# An antibody Fv against a UPF0175 family protein

The starting design was an antibody Fv set against a UPF0175 family protein from the PVC group of bacteria.

Target sequence: MSVTLEIPDEVSQAMRVPPPELEARLRLELTVALYAQQVLSLGKAAQLAGLSRFEMNSVLARRSVPMHYSAQELAEDLAYARSC

Starting design: VH: QVQLQESGPGLVQPSQSLSITCTVSGFSLSENSVHWVRQSPGKGLEWLGVIYNFDLKKYNAAFISRLSISKDNSKSQVFFKMNSLQTNDTAIYFCVRVNPKDYALDYWGQGTLVTVSA VL: DVLMTQTPLSLPVSLGDQASISCRSSQTPLQSDGEDYLEWYLQKPGQSPKLLIYKASNRDSGVPDRFSGSGSGTDFTLKISRVEAADLGVYYCFQVGKSTATFGGGTKLEIK

Computed backbone of the complex, before any changes:
Amino acid sequence: MSVTLEIPDEVSQAMRVPPPELEARLRLELTVALYAQQVLSLGKAAQLAGLSRFEMNSVLARRSVPMHYSAQELAEDLAYARSC
Amino acid sequence: QVQLQESGPGLVQPSQSLSITCTVSGFSLSENSVHWVRQSPGKGLEWLGVIYNFDLKKYNAAFISRLSISKDNSKSQVFFKMNSLQTNDTAIYFCVRVNPKDYALDYWGQGTLVTVSA
Amino acid sequence: DVLMTQTPLSLPVSLGDQASISCRSSQTPLQSDGEDYLEWYLQKPGQSPKLLIYKASNRDSGVPDRFSGSGSGTDFTLKISRVEAADLGVYYCFQVGKSTATFGGGTKLEIK
Repeated sequence: MSVTLEIPDEVSQAMRVPPPELEARLRLELTVALYAQQVLSLGKAAQLAGLSRFEMNSVLARRSVPMHYSAQELAEDLAYARSC
Repeated sequence: QVQLQESGPGLVQPSQSLSITCTVSGFSLSENSVHWVRQSPGKGLEWLGVIYNFDLKKYNAAFISRLSISKDNSKSQVFFKMNSLQTNDTAIYFCVRVNPKDYALDYWGQGTLVTVSA
Repeated sequence: DVLMTQTPLSLPVSLGDQASISCRSSQTPLQSDGEDYLEWYLQKPGQSPKLLIYKASNRDSGVPDRFSGSGSGTDFTLKISRVEAADLGVYYCFQVGKSTATFGGGTKLEIK
């Protein structure tokens, strides 16, 4: 089941992001925050943002977010390597 | 002055991949989003996708399985790749700047013709 | 996905006539700022499309005032009060939604 978040109009207007880009910008900021707080692995962060792992790494690096490597990330990397 | 210029292969055979480079000047890709649009005789203008200044991208659902857009801000280049071309992919391909203030497609490249022929 | 229906497909006119082009969307292009993100473009033969109207009714810089955009909800109209030879070509409406964007099918403005 997916999760939907309602942002009040007053708050969304204060963000000063072009309205057609607002949902995408919010998704990216949420992704970066959840990764930085170690809630998401790199693979899950990339999935949420709709990026490859390489692209997600590049975004995190440009934002100076420290990389982390968890047991879940190891499991995901091993599964990917076995599929090659 | 604001300019965009597409550089593509011209002729592509069916089932092959298309790669187009859009080189921009007069504005920064770190501050501006770039859209991709094509024009074909049968369908007119079609929106293909966007890469945002904040590095996310969105694609037209009809193309999402075979389209990839990326960029290099330091080189002022946007890269367009589409796989599995067929003859009905013959079109002029444009990269287009969106004006962030009014969110309109205000500057278009001249377009690059891509012909898909056996 | 948003469908854009543009009518007519071809609009033959005499120079000096008024022309009217309709664009209907399956969903409103209204965004959270209260603006309709609906645009009009003109493409002359051999050229890239040029922006005429943005946010339904605002003329782009340098666009003559004989061009006017109007509409709300899902129905939008472009009017040209006195058609000149420079106005001939194909007109497209374009909407920007929350995730995607869509062009109308085009209207060819041509001499009778």

Positions are numbered sequentially along each chain. Antibody residues are labelled heavy-chain or light-chain, and unlabelled residues are the target's. All structures and effects were computed, not measured, with each edited design judged by its predicted interface.

The Fv sat around the target's P18, P19 and P20 and the helix continuing from them. Light-chain CDR-L1 and CDR-L3 lay against the prolines, while heavy-chain S33 and Y103 hydrogen-bonded to E21. The heavy-chain CDR-H2 loop covered A24, R25, L28 and L51 and formed salt bridges with E55 and R62.

## Around E21 and the helix face

Trial 1 changed heavy-chain S to R at position 33 and F to Y at position 54, and light-chain D to Y at position 33. The serine had bonded to E21, the phenylalanine had covered E21, A24, R25 and L28, and the aspartate had touched P19. The modelled interface deteriorated. The arginine formed a salt bridge with E21 and the heavy-chain tyrosine hydrogen-bonded to it, but that ring left A24 and L28, and the light-chain tyrosine moved to Q13. The polar gains may not have repaid the lost nonpolar packing.

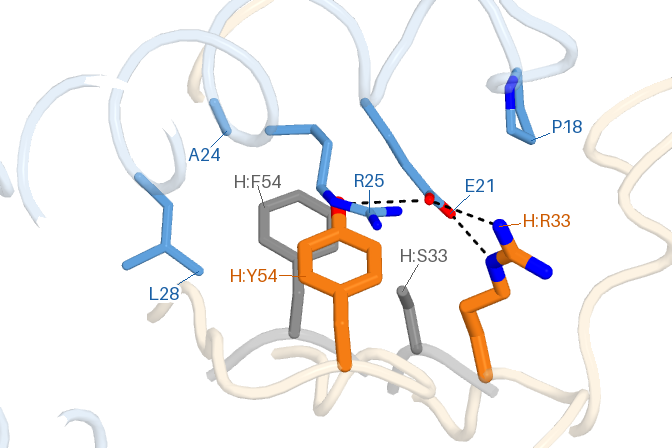
Heavy-chain F to Y at position 54 and S to R at position 33 near E21, A24 and L28, with old side chains gray, new ones orange and target residues blue. The close-ups each come from a single predicted structure, whose polar contacts are dashed; only those that persist from model to model count as bonds in the text.

Trial 2 made heavy-chain edits of D to Y at position 55, V to I at position 98 and P to I at position 100. The aspartate had paired with R62, and the others had grazed E21 and P18, respectively. Computed binding stayed about level. The tyrosine lay against V59 and R62 and hydrogen-bonded to the latter, suggesting that a ring could stand in for the salt bridge.

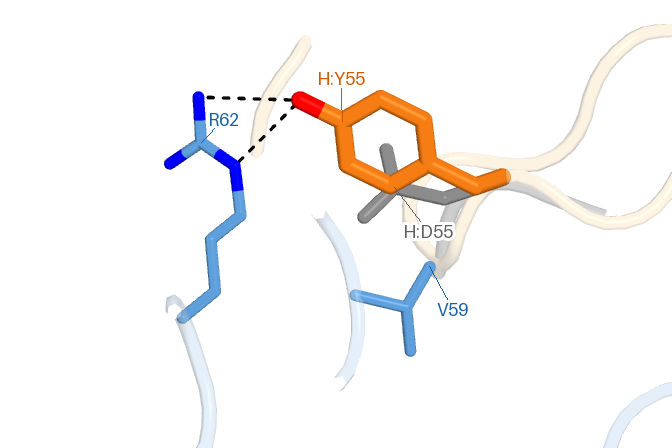
Heavy-chain D to Y at position 55, with the target's V59 and R62.

Trial 3 combined heavy-chain Y to E at position 52, where the ring had rested on E21 and A24, with light-chain S to D at position 99, which had no stable contact. The design was less likely to bind, by the model. The glutamate put negative charge beside E21 and did not reach A24, and heavy-chain F54 lost both residues. Repulsion and lost packing are plausible causes.

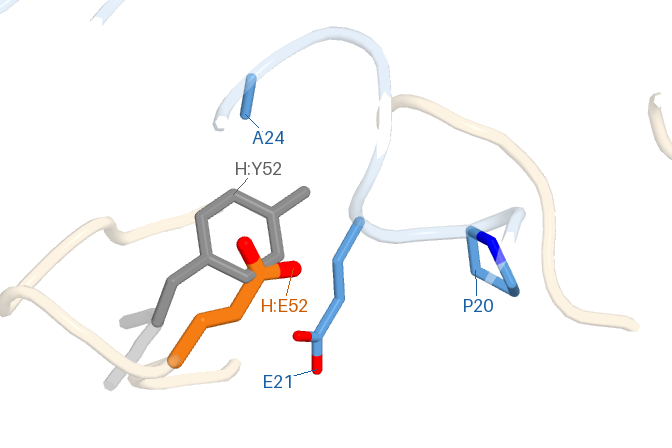
Heavy-chain Y to E at position 52, with the target's P20, E21 and A24.

## The proline patch and its neighbours

Trial 4 changed heavy-chain D to N at position 102, and light-chain D to N at position 33 and V to I at position 96. The first had no steady partner, the second had touched P19 and the third P20. The modelled interface was essentially unchanged. The light-chain asparagine kept P19, while the isoleucine only brushed P20. Neither aspartate had been in a salt bridge with the target, which may be why their charges seemed dispensable.

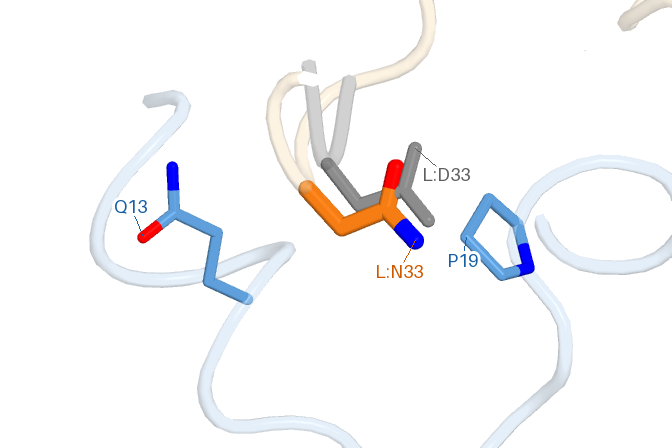
Light-chain D to N at position 33, with the target's Q13 and P19.

Trial 5 introduced heavy-chain Y to F at position 52 and Y to K at position 103, with light-chain D to L at position 33. These residues had touched E21 and A24; P18, P20 and E21; and P19, respectively. Computed binding fell steeply, and the model could not place the Fv reliably. Losing the ring and hydrogen bond of heavy-chain Y103 is a reasonable suspect, but the edits cannot be separated.

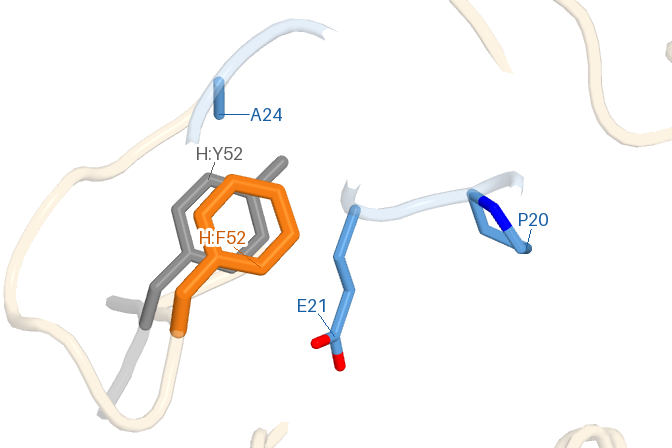
Heavy-chain Y to F at position 52, with the target's P20, E21 and A24.

Trial 6 paired heavy-chain L to V at position 56 with light-chain S to Y at position 32. The leucine had contacted A24, L28 and L51, and the serine had made a backbone hydrogen bond with Q13. The modelled interface improved, and both edits were carried forward. The tyrosine packed against Q13 and P19 and hydrogen-bonded to S12, whereas the valine only skimmed L28. Light-chain L30 took over the proline contacts of light-chain Q31, and light-chain K98 paired with E23. The gain probably arose on the light-chain side, though neither edit was tested alone.

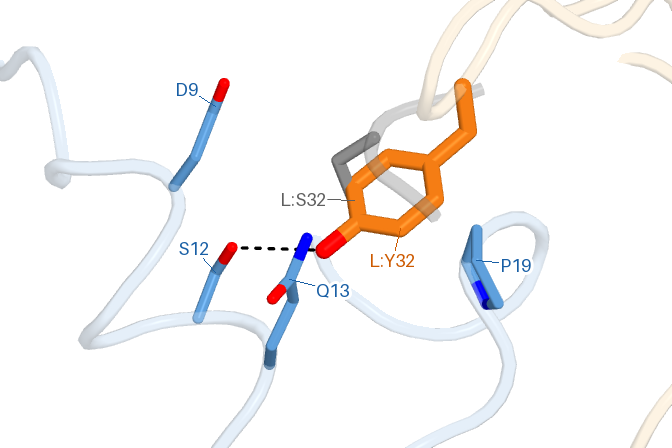
Light-chain S to Y at position 32, with the target's S12, Q13 and P19.

Trial 7 changed heavy-chain N to Y at position 32 and K to P at position 57, and light-chain L to F at position 30 and T to S at position 100. In the running best, only the leucine had steady contacts, with P19 and P20. Computed binding went up, and all four edits were kept. The phenylalanine covered the same prolines, the new proline met L51, and heavy-chain Y59 gained a hydrogen bond to E55. The other two residues stayed clear of the target. Aromatic faces pack well on proline rings, which may account for part of the gain.

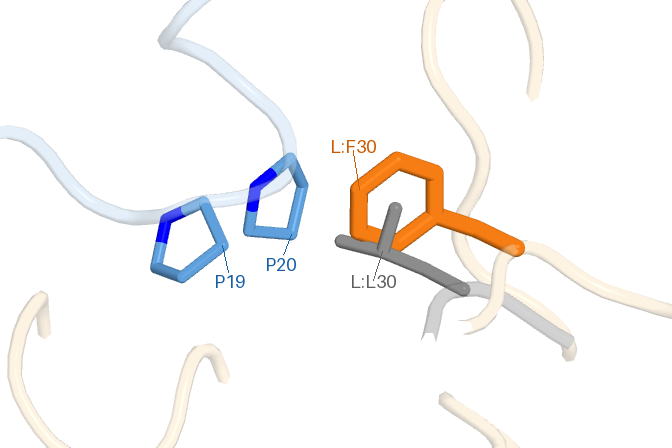
Light-chain L to F at position 30, with the target's P19 and P20.

## The heavy-chain aromatic cluster

Trial 8 made heavy-chain edits of F to Y at position 54 and P to N at position 100. The phenylalanine had covered A24, R25 and L28, and the proline had grazed P18. The design was much less likely to bind, by the model. The asparagine packed on P18 and the tyrosine bonded to the R25 backbone, but its ring again left A24. Heavy-chain P57 also lost L51. As in trial 1, the added hydroxyl may have displaced a well-seated ring.

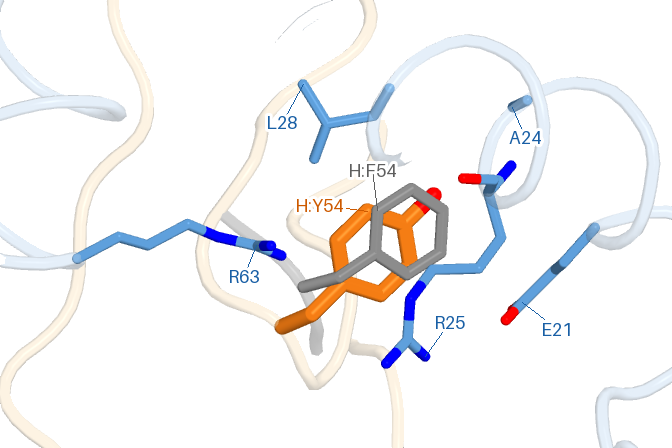
Heavy-chain F to Y at position 54, with the target's A24, R25 and L28.

Trial 9 combined heavy-chain Y to I at position 52 with light-chain V to A at position 96. The tyrosine had lain on E21 and A24, and the valine on P20. The modelled interface deteriorated sharply, leaving no dependable arrangement to inspect. Both replacements were smaller and may have opened gaps at the centre of the site.

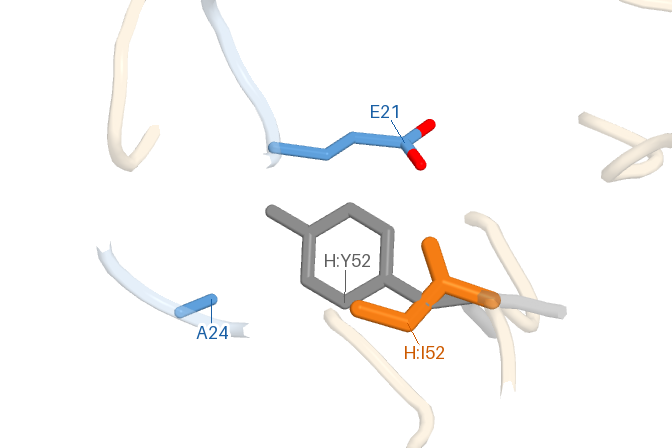
Heavy-chain Y to I at position 52, with the target's E21 and A24.

Trial 10 changed heavy-chain V to M at position 56 and Y to N at position 103. The valine by then touched L28 and L51, while the tyrosine spanned P18, P20 and E21. Computed binding went down. Methionine kept the valine's partners, but asparagine retained only P20 and lost the hydrogen bond to E21. This points to the missing tyrosine as the likelier cause.

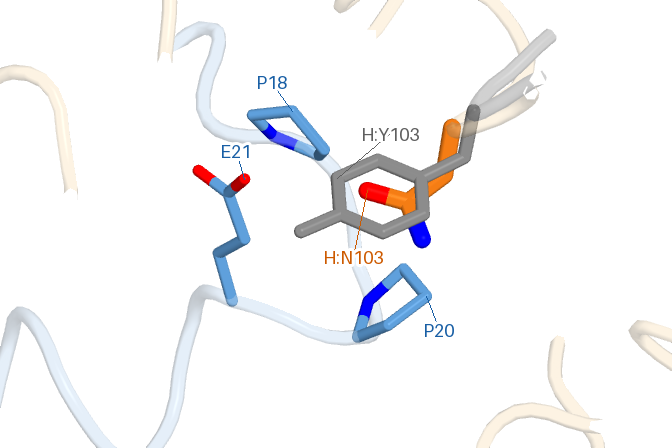
Heavy-chain Y to N at position 103, with the target's P18, P20 and E21.

## The rim and centre of the site

Trial 11 introduced heavy-chain D to Q at position 55, Y to I at position 59 and P to I at position 100, plus light-chain K to R at position 98. In that order, the old residues had paired with R62, bonded to E55, brushed P18 and paired with E23. The design became less likely to bind, by the model. Glutamine hydrogen-bonded to R62, arginine kept the E23 salt bridge and the isoleucine at position 100 packed on P18. However, the bond to E55 vanished, as did the contact of heavy-chain P57 with L51, so this edge may have loosened.

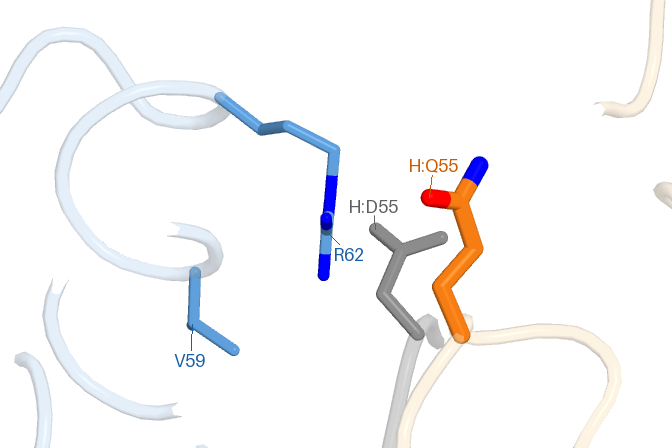
Heavy-chain D to Q at position 55, with the target's V59 and R62.

Trial 12 changed heavy-chain N to F at position 53 and F to L at position 54, and light-chain Y to K at position 37. The asparagine had been marginally in touch with E21, the phenylalanine had covered A24, R25 and L28, and the tyrosine P19 and P20. Computed binding dropped heavily, with no trustworthy placement of the Fv. Removing a packing ring from each chain was perhaps too much to absorb.

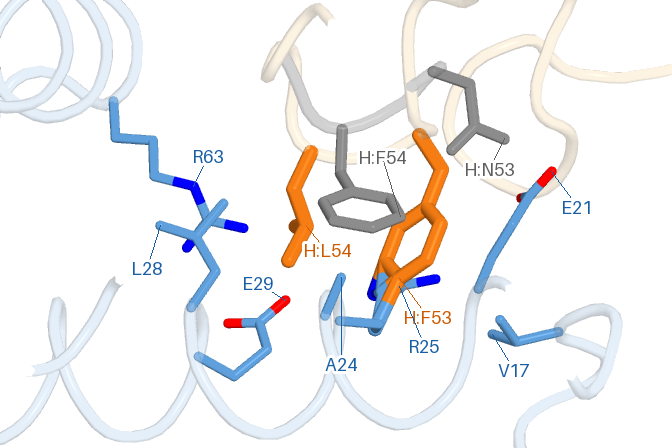
Heavy-chain F to L at position 54 and N to F at position 53, with the target's E21, A24, R25 and L28.

Trial 13 combined heavy-chain S to I at position 33 with light-chain F to L at position 30 and G to L at position 97. The serine had bonded to E21, the phenylalanine had covered P19 and P20, and the glycine had just reached P20. The modelled interface deteriorated greatly. Isoleucine could not supply the hydrogen bond, the leucine at position 30 held only P20, and the other leucine added little. Weaker holds on both E21 and the prolines probably contributed.

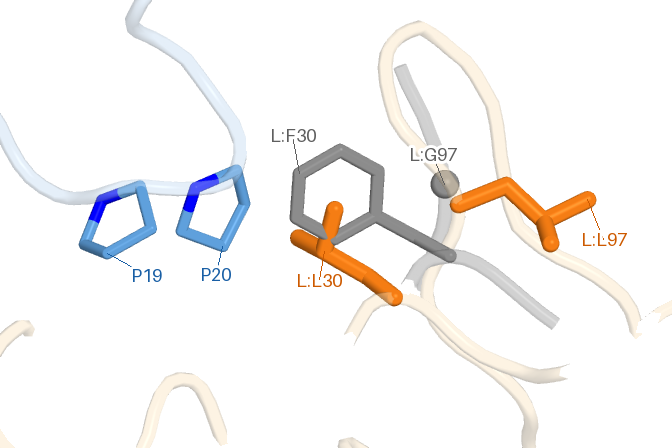
Light-chain F to L at position 30 and G to L at position 97, with the target's P19 and P20.

Trial 14 made heavy-chain edits of N to D at position 53 and P to D at position 100, which had only grazed E21 and P18, respectively. The design was about as likely to bind as the running best, by the model. The first aspartate brought a like charge near E21, and the second still just brushed P18. The contacts do not explain why that repulsion cost so little.

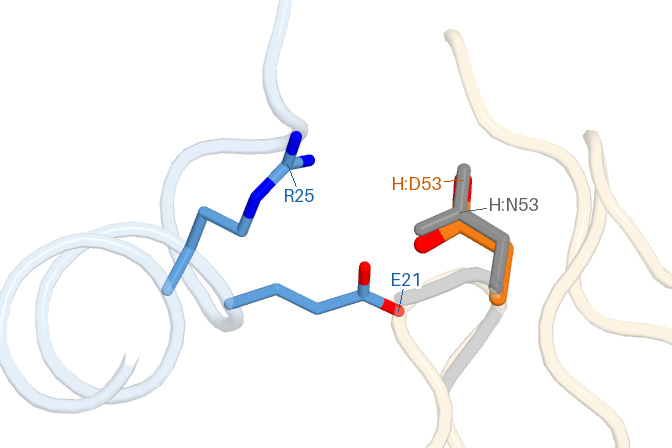
Heavy-chain N to D at position 53, with the target's E21 and R25.

Trial 15 changed heavy-chain S to F at position 33, D to S at position 55, Y to L at position 59 and Y to V at position 103. The serine and Y103 of the heavy chain had bonded to E21, the aspartate had paired with R62, and heavy-chain Y59 had bonded to E55. Computed binding plunged, and the model found no convincing fit. The new side chains at positions 33, 59 and 103 could not hydrogen-bond, which likely left the target's glutamates without partners.

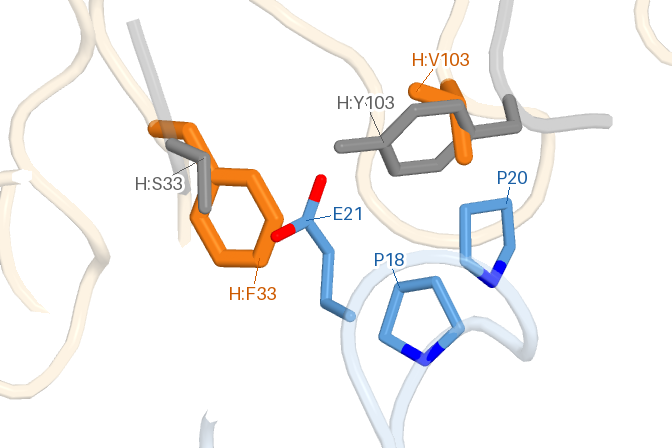
Heavy-chain Y to V at position 103 and S to F at position 33, with the target's P18, P20 and E21.

## The surface facing CDR-H2

Trial 16 introduced heavy-chain D to F at position 55 and K to R at position 58, with light-chain V to I at position 96. The aspartate had paired with R62, the lysine had skimmed A24 and A49, and the valine had touched P20. The modelled interface improved, and these edits entered the running best. The phenylalanine lay against R62, the arginine hydrogen-bonded to the backbone of A49 and G50, and heavy-chain F54 regained E21. The isoleucine had no stable contact. Arginine's broad, donor-rich tip suits backbone carbonyls and may have helped, though its share was not isolated.

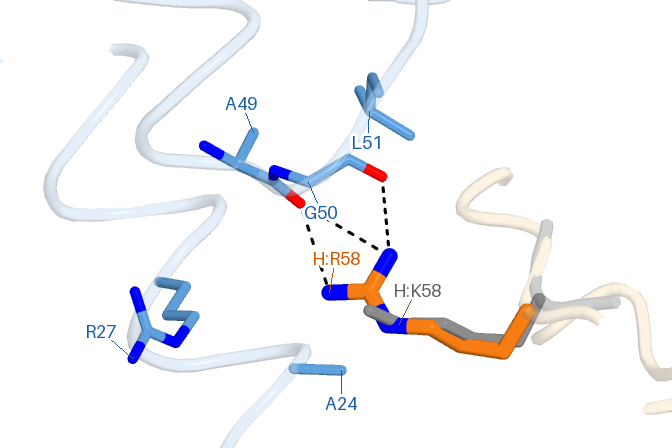
Heavy-chain K to R at position 58, with the target's A24, A49 and G50.

Trial 17 changed heavy-chain Y to F at position 52 and F to W at position 54, and light-chain F to I at position 30 and G to S at position 97. The heavy-chain rings had covered E21 and A24, with F54 also reaching R25 and L28. The light-chain pair had covered P19 and P20 and grazed P20, respectively. The design was far less likely to bind, by the model. The new rings kept most contacts, although tryptophan lost E21. Both light-chain replacements lost touch with the target, and light-chain K98 parted from E23, suggesting that much of the damage lay on that side.

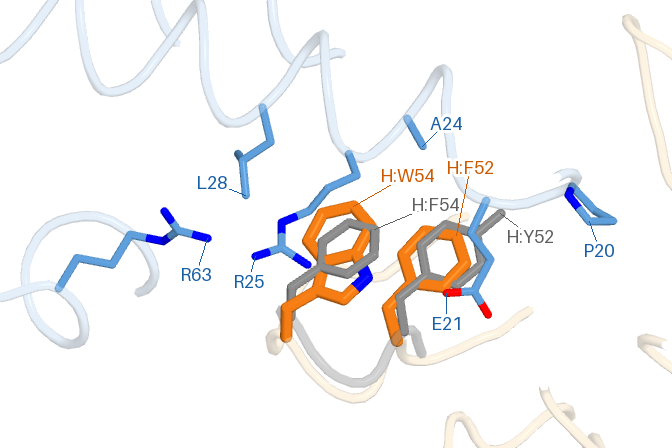
Heavy-chain F to W at position 54 and Y to F at position 52, with the target's E21, A24, R25 and L28.

## What the target wants from a binder

The best design came from trial 16 and carried the edits of trials 6, 7 and 16. Its interface was confidently modelled, and it was predicted to be far more likely to bind than the start.

Final design: VH: QVQLQESGPGLVQPSQSLSITCTVSGFSLSEYSVHWVRQSPGKGLEWLGVIYNFFVPRYNAAFISRLSISKDNSKSQVFFKMNSLQTNDTAIYFCVRVNPKDYALDYWGQGTLVTVSA VL: DVLMTQTPLSLPVSLGDQASISCRSSQTPFQYDGEDYLEWYLQKPGQSPKLLIYKASNRDSGVPDRFSGSGSGTDFTLKISRVEAADLGVYYCFQIGKSSATFGGGTKLEIK

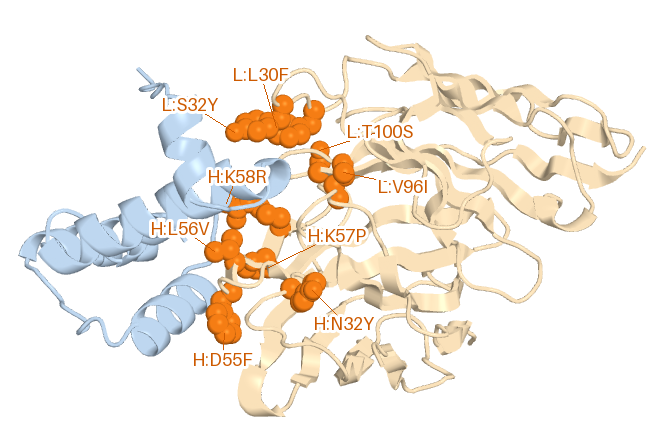
The final complex, with the target pale blue, the binder pale orange and side chains that differ from the start as orange spheres.

The predictions favor aromatic cover for the target's prolines, supplied by light-chain F30, Y32 and Y37 and heavy-chain Y103. At E21 they favor hydroxyl donors, a small serine at heavy-chain position 33 and a tyrosine at 103. Along A24, R25 and L28 they favor heavy-chain Y52 and F54. Every design that replaced heavy-chain S33, Y52, F54 or Y103 fared worse, even with similar rings, although other edits always came along.

At the rim, the predictions favor nonpolar heavy-chain V56 and P57 against L28 and L51, heavy-chain R58 at the A49 and G50 backbone, heavy-chain Y59 bonding to E55, and a positive light-chain residue 98 opposite E23. R62 accepted an aromatic ring at heavy-chain position 55 in place of a salt bridge.

The edits to avoid, by the model, are those that shrink the central rings, strip hydrogen-bond donors from E21 or E55, put an acid at heavy-chain position 52, or trade nonpolar packing on the helix for an extra polar bond.